Mutating a nanobody against a Streptomyces CPCC domain protein

The surface covered by this nanobody lies in the C-terminal half of the target sequence, which comes from a cysteine-rich CPCC domain-containing protein of Streptomyces. It is built from short helices and loops, and mixes aliphatic side chains with charged ones and glycines. Every structure and outcome here is a computed prediction, and none comes from a measurement.

Target sequence: MRSVEDEDVCRVCGYTDGSQFFEDTWPTHIICDCCGWESGTQALGLEGTREYRGLWLGQGAEWFSRGARPKDRDVLEQVRNIPAHSR

Starting nanobody: QVQLVESGGGLVQAGGSLRLSCAASGSIFIIDLMGWYRQAPGKQRDFLAVISTGGRANYADSVKGRFTISRDNAKNTAYLQMNSLKVEDTAVYYCAAMRLDEGIDTYWGQGTQVTVSS

Computed backbone of the complex, before any changes:
Amino acid sequence: MRSVEDEDVCRVCGYTDGSQFFEDTWPTHIICDCCGWESGTQALGLEGTREYRGLWLGQGAEWFSRGARPKDRDVLEQVRNIPAHSR
Amino acid sequence: QVQLVESGGGLVQAGGSLRLSCAASGSIFIIDLMGWYRQAPGKQRDFLAVISTGGRANYADSVKGRFTISRDNAKNTAYLQMNSLKVEDTAVYYCAAMRLDEGIDTYWGQGTQVTVSS
Repeated sequence: MRSVEDEDVCRVCGYTDGSQFFEDTWPTHIICDCCGWESGTQALGLEGTREYRGLWLGQGAEWFSRGARPKDRDVLEQVRNIPAHSR
Repeated sequence: QVQLVESGGGLVQAGGSLRLSCAASGSIFIIDLMGWYRQAPGKQRDFLAVISTGGRANYADSVKGRFTISRDNAKNTAYLQMNSLKVEDTAVYYCAAMRLDEGIDTYWGQGTQVTVSS
């Protein structure tokens, strides 16, 4: 079993850039550049996470942050990074 | 189980146009997201476009304005209209789909070759 003290992968969309959404099991309140999800404030729990993900996908998996958008996004590969506990 | 079959690839001269199709079969549900990707020899797979069930589309910057994704939900089919083709568009083009069903299911087609000659 691996400790989930730190998480650097967005629970909604699977995006990562090295930012920690959780440190020592606490939310950092970092906002995901890809989908806009904020750790500790939005979409708490599995049901809320799935609901937020559905909204994001309904908008075409749109990139949230204007200044950080990767040039060659692979959205379907990215979603494979979503942790099992958040699928 | 969803199966994706691409068609419409081939040889075309630079400046030409080509329309790719991706038919999804085996699903009794609307597929949440359909998209197109490509991979040229020796390169990483590139994202091109995705479209939601409601018709909201997003494009890679490199093809915006030249490529248009659309879908026909009644036929479970996505399309990629490629205009003003360039030699650098030569690649294997892959259809992809995502379905949310108490989890996340992703599917890929086998790919169709597009070759753009000068």

Numbering runs sequentially along each chain, not by an antibody scheme. Target residues are marked as such; all others, and all mutations, belong to the nanobody. The starting design has no reliably predicted position on the target, and it serves as the first best design so far.

1. Problem: How does L33Q/G103L, in CDR1 and CDR3, compare with the start? Solution: It is a poorer predicted binder. Position 33 becomes polar, while a flexible glycine becomes a hydrophobic leucine. Neither design is placed reliably, so contacts cannot explain the result.

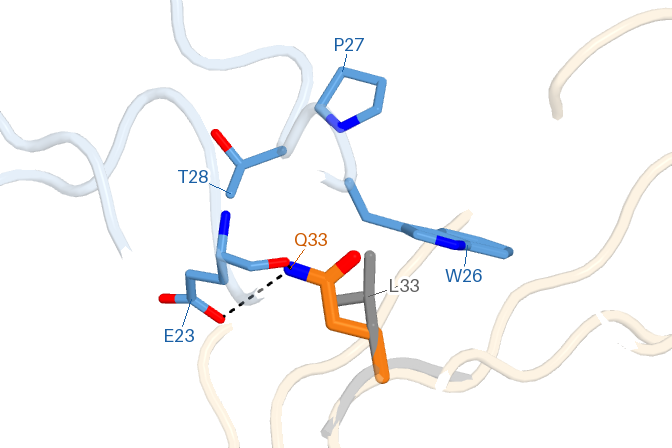
L33Q near target E23, W26, P27 and T28, with the binders superposed, the old side chain gray, the new one orange and target residues blue. Here and below, any dashes link polar atoms that lie close in one sampled model; only those that persist from model to model count as bonds in the text.

2. Problem: What does R56Y/M98H do? Solution: It comes out behind in the prediction. Rings replace a charged arginine in CDR2 and a pliable methionine in CDR3, and the complex remains too uncertain to interpret.

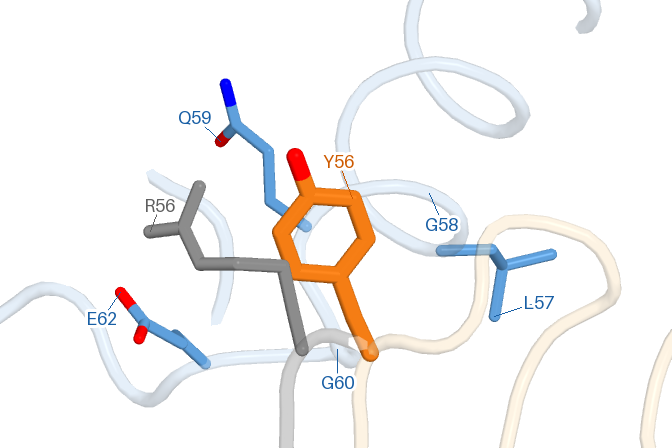
R56Y beside target L57, G58, Q59, G60 and E62.

3. Problem: How does R56K/R99Y/I104M fare? Solution: Predicted binding is weaker than for the start. CDR2 keeps its positive charge, while CDR3 loses one and exchanges a branched hydrophobic side chain for an unbranched one. No dependable binding mode emerges, and no single mutation can be blamed.

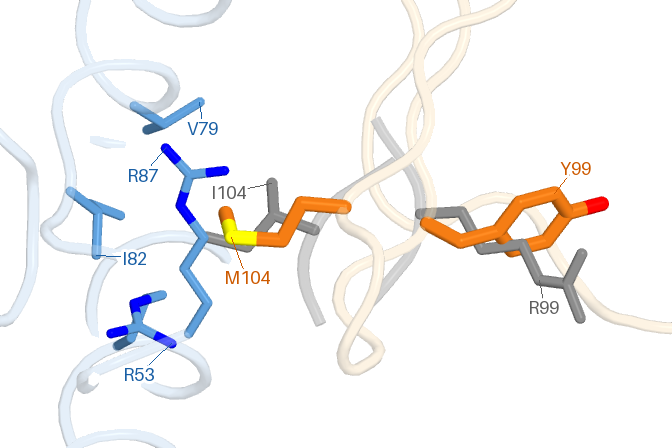
I104M and R99Y with target R53, V79, I82 and R87.

4. Problem: What follows from L100K/I104T/T106K, all in CDR3? Solution: The candidate is a poorer predicted binder. The loop becomes more positive and less hydrophobic, which may suit an arginine-rich target badly, but there are no trustworthy contacts to check this against.

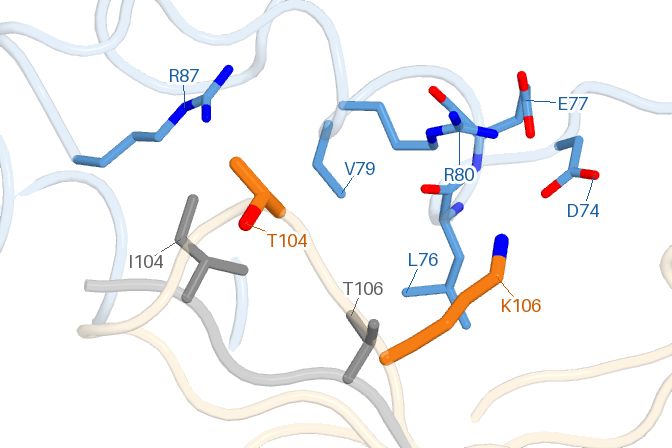
I104T and T106K on superposed binders, with target D74, L76, E77, V79, R80 and R87.

5. Problem: Where does L33S/R56K/N58G stand against the start? Solution: It falls behind in the prediction. Side chains shrink in both CDR1 and CDR2, and the nanobody's placement stays unresolved, as does the cause.

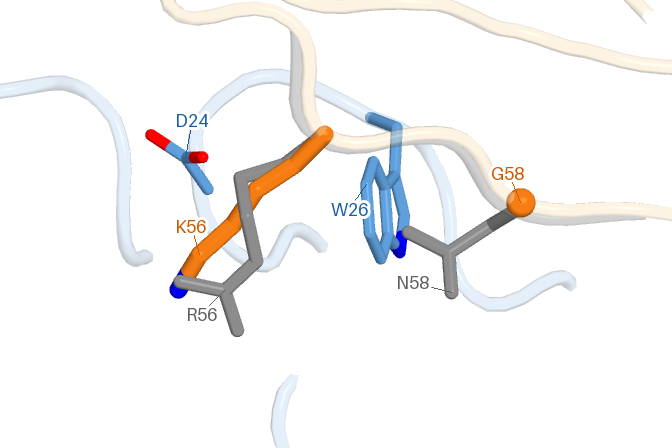
R56K and N58G on superposed binders, with target D24 and W26.

6. Problem: What is the effect of R56S/A97I/M98N? Solution: Predicted binding is weaker, so the start remains the best design so far. Long side chains at 56 and 98 become short and polar, and the base of CDR3 gains bulk at 97. Again there is no credible interface to inspect.

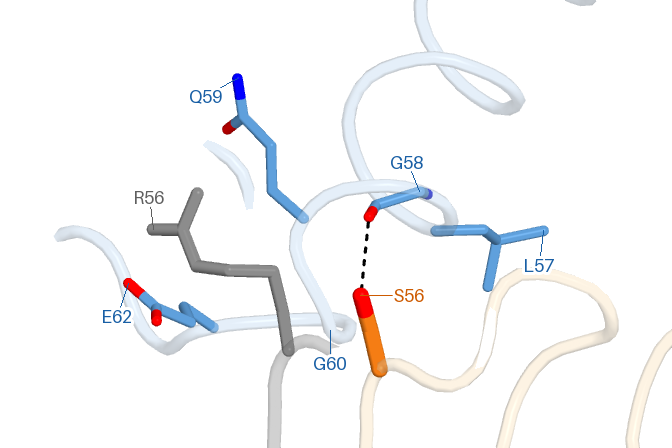
R56S beside target L57, G58, Q59, G60 and E62.

7. Problem: How does A57G/I104M compare with the start? Solution: It is a far better predicted binder, and both mutations are carried forward. The nanobody now has a well-defined position, with M104 of CDR3 lying against target I82 and R87. Methionine's flexible chain plausibly adapts to the isoleucine and to the arginine's aliphatic stem. G57, in CDR2, makes no consistent contact and may act through loop shape. Since I104M also appeared in candidate 3, it does not guarantee a gain.

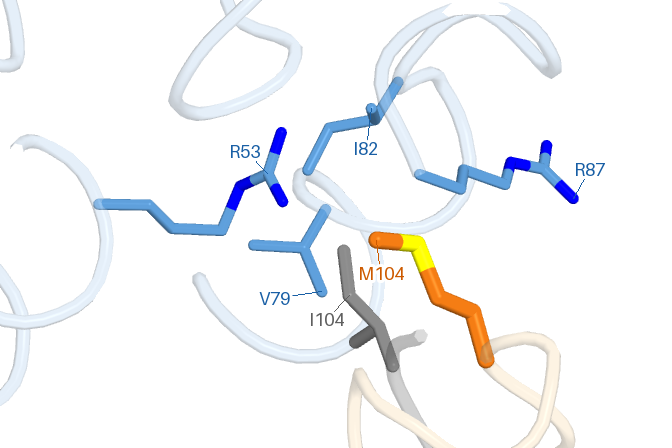
I104M with target R53, V79, I82 and R87.

8. Problem: What happens when G103R is added in CDR3? Solution: Predicted binding is stronger, and this becomes the best design so far. G103 only grazed target R87, whereas R103 makes a backbone hydrogen bond to it. Elsewhere, Y37 meets target L76, R56 meets target Q59, and N58 hydrogen-bonds to the backbone of target G60. L33 loses contact with target V75 and V79, as F47 does with target D72. Replacing glycine may steady the loop and reseat the nanobody; the contacts give the new charge no evident role.

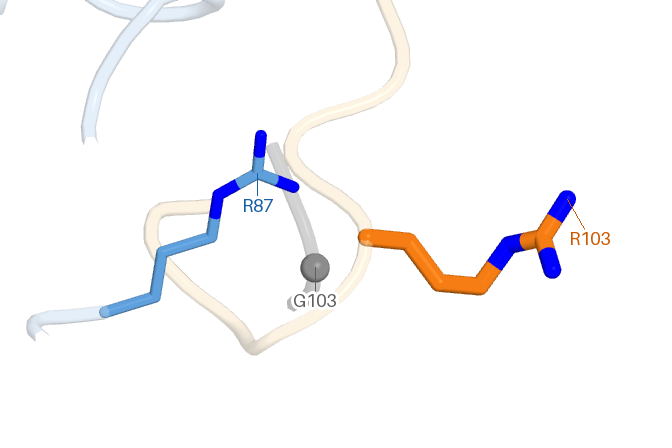
G103R beside target R87.

9. Problem: How does F29R/R56K fare? Solution: Predicted binding is about the same, and neither mutation is kept. Position 29, in CDR1, has no lasting contact with either side chain. R56 lay against target Q59 and G60, while K56 lies against target G60 and E62 and forms a salt bridge with the glutamate. Such bridges can yield little when they compete with water.

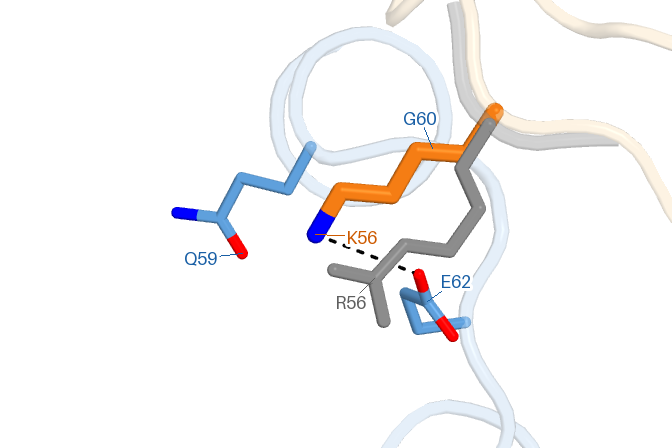
R56K on superposed binders, with target Q59, G60 and E62.

10. Problem: What about I28S/R56K? Solution: It comes out roughly level and is set aside. Neither isoleucine nor serine at CDR1 position 28 consistently reaches the target. K56 rests on target Q59 and G60 just as arginine did, as might be expected of another long, positive side chain.

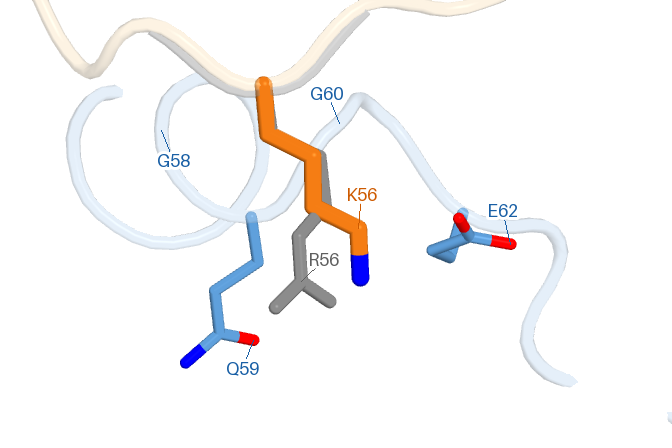
R56K beside target G58, Q59, G60 and E62.

11. Problem: What does G57A, a return to the starting residue, do? Solution: The candidate comes out far behind in the prediction, so G57 stays. Both residues merely brush target G60, but with alanine, Y37 leaves target L76, S52 stops packing against target L57, and N58 loses its hydrogen bond to the backbone of target G60. L100 does gain contact with target L57. This single mutation shows that glycine matters here, probably because it permits a CDR2 conformation that an added methyl group disfavors.

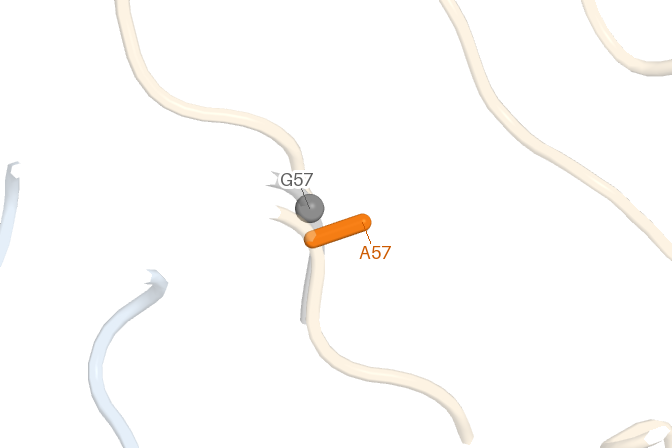
G57A, with no target residue near enough to draw.

12. Problem: Where does I28S/R56K/T106I stand? Solution: It about ties with the best design so far and is not adopted. In CDR3, T106 skimmed target R80, whereas I106 packs against target L76 and R80, and M104 now reaches target V79. K56 keeps arginine's packing and adds a salt bridge to target E62, while position 28 stays unengaged. The extra contacts bring no clear predicted benefit.

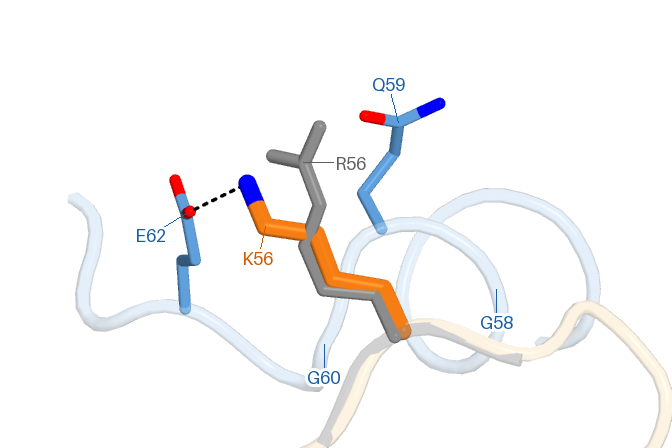
R56K with target G58, Q59, G60 and E62.

13. Problem: What comes of placing aromatic rings in CDR2 and CDR3 with G54F/R103Y? Solution: Predicted binding is essentially unchanged, and the pair is dropped. F54, like glycine, hardly meets target G58, and Y103 lacks the backbone hydrogen bond to target R87. S52 loses its hydrogen bond to target L57, while R56 trades packing against target G60 for a backbone-to-backbone hydrogen bond with target G58. Gains and losses may offset each other.

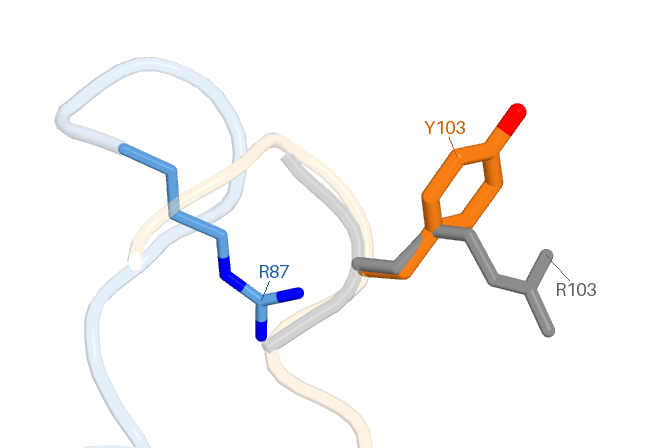
R103Y beside target R87.

14. Problem: How does N58A/L100Y/R103N compare? Solution: It is a far poorer predicted binder and can no longer be placed reliably. Alanine lacks the amide that let N58 bond to the backbone of target G60. L100 had only light contact with target L57, and R103 had its backbone bond to target R87. Losing the CDR2 hydrogen bond is a plausible cause, but the bulkier Y100 or shorter N103 could also be responsible.

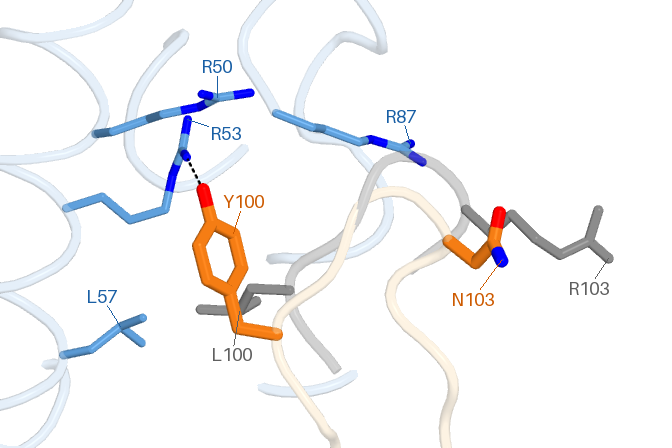
L100Y and R103N with target R50, R53, L57 and R87.

15. Problem: What does T106I do alone? Solution: The prediction hardly moves, so the best design so far stands. Isoleucine replaces threonine's glancing contact with target R80 by packing against target L76 and R80. M104 gains target V79 but loses its backbone hydrogen bond to target R80, which suggests a roughly even trade of polar for nonpolar contact.

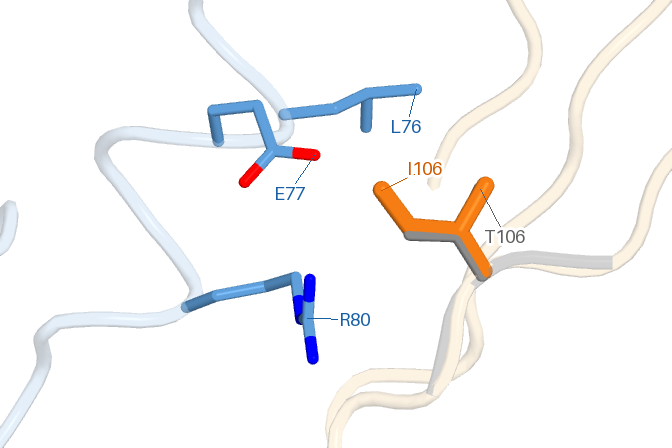
T106I with target L76, E77 and R80.

16. Problem: What follows from S52R/G54D/R103N? Solution: Predicted binding is much weaker, and the binding mode becomes uncertain. In CDR2, S52 had nestled against target L57 and hydrogen-bonded to its backbone, with G54 just touching target G58. Larger, charged residues may not fit so close to this helix. R103N, which alters a residue bonded to target R87, is also suspect because candidate 14 shares it.

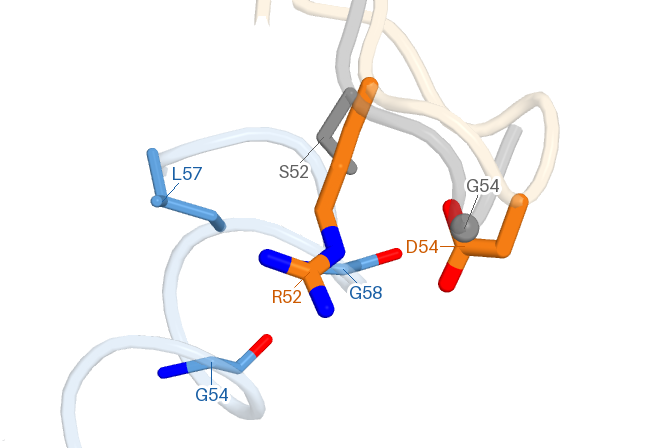
Nanobody mutations S52R and G54D with the target's G54, L57 and G58.

17. Problem: How does L33S/E102T/D105N fare? Solution: It comes out far behind in the prediction, with no settled position on the target. L33 had packed against target L57 and L76, a hydrophobic contact that a small, polar serine is unlikely to replace. CDR3 also loses negative charge near arginines: E102 had a backbone hydrogen bond to target R87, and D105 lightly touched target R80. Either kind of loss could explain the drop.

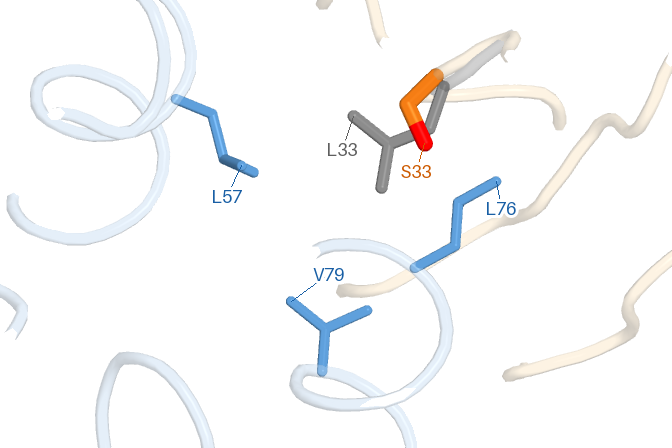
L33S on superposed binders, with target L57, L76 and V79.

18. Problem: What is the effect of R56I/R99Y/T106I? Solution: The candidate comes out ahead in the prediction, and all three mutations are kept. I56 covers target Q59 and G60 as arginine did, so this contact needs no charge. I106 firms up the contact with target R80, and M104 gains target V79. Position 99 has no consistent contact before or after. T106I alone was neutral, which points to R56I, R99Y or the combination, but the contacts do not settle which.

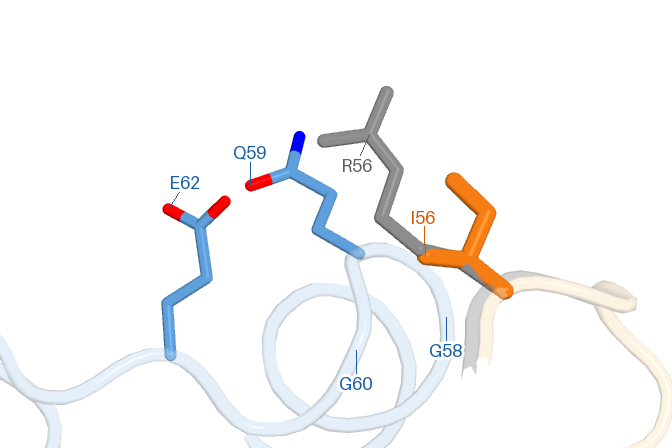
R56I beside target G58, Q59, G60 and E62.

19. Problem: Where does F29R/G54L/I56R stand? Solution: Predicted binding is about equal, and the best design so far is retained. Position 29 remains unengaged, and L54, like glycine, only skims target G58. R56 keeps the packing against target Q59 but not G60, and adds a backbone hydrogen bond with target G58 and a salt bridge with target E62. M104 gains packing against target R80, while S52 loses its hydrogen bond to target L57. Isoleucine at 56 therefore seems replaceable.

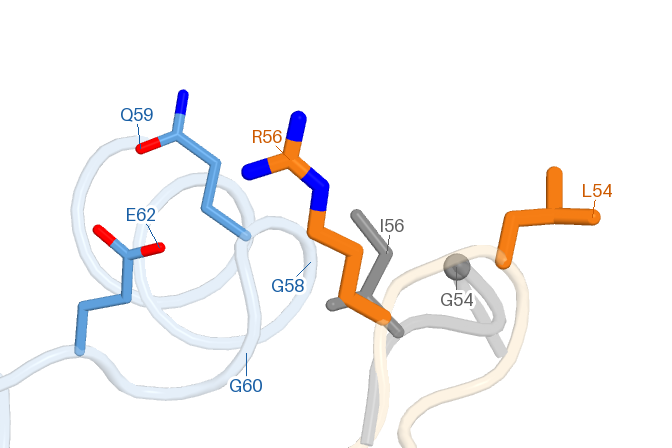
I56R and G54L with target G58, Q59, G60 and E62.

The best design overall is candidate 18, which carries R56I/A57G/R99Y/G103R/I104M/T106I. It is a far better predicted binder than the start, and its interface is modelled with confidence.

Final nanobody: QVQLVESGGGLVQAGGSLRLSCAASGSIFIIDLMGWYRQAPGKQRDFLAVISTGGIGNYADSVKGRFTISRDNAKNTAYLQMNSLKVEDTAVYYCAAMYLDERMDIYWGQGTQVTVSS

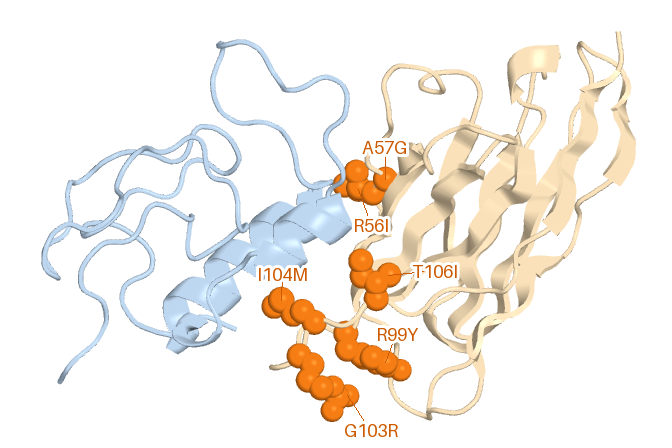
The whole final complex, with the target pale blue, the nanobody pale orange and side chains that differ from the start as orange spheres.

What does this target want from a binder? The predictions favor hydrophobic side chains over its aliphatic patch. L33 covers target L57 and L76, V50 meets target V75 and L76, and M98 meets target L76 and R80. M104 lies against target V79, I82 and R87, and I106 against target R80. The framework extends the interface: Y37 hydrogen-bonds to target D74, F47 rests on target R73 and D74, and D61 forms a salt bridge with target R69. Most of these roles are read from the modelled complex and were not tested singly.

In CDR2, the clearest predicted preference is glycine at 57, where even alanine costs a great deal. Around it, compact polar side chains reach the target's backbone, S52 at target L57 and N58 at target G60 and A61, although the serine's hydrogen bond can be lost without a net penalty. In CDR3, E102 and R103 make backbone hydrogen bonds to target R87. Arginine is favored over glycine at 103, and tyrosine appears tolerated. Position 56 accepts isoleucine, arginine or lysine, and changes tried at 28 and 29, or hydrophobic residues at 54, make little apparent difference.

Besides alanine at 57, the predictions argue against combinations that make 33 or 98 polar, strip the amide from 58, bring charge to 52 and 54, put asparagine at 103, or make CDR3 less hydrophobic or less acidic at several positions. These changes were made in groups, so each is a warning and none is an established cause.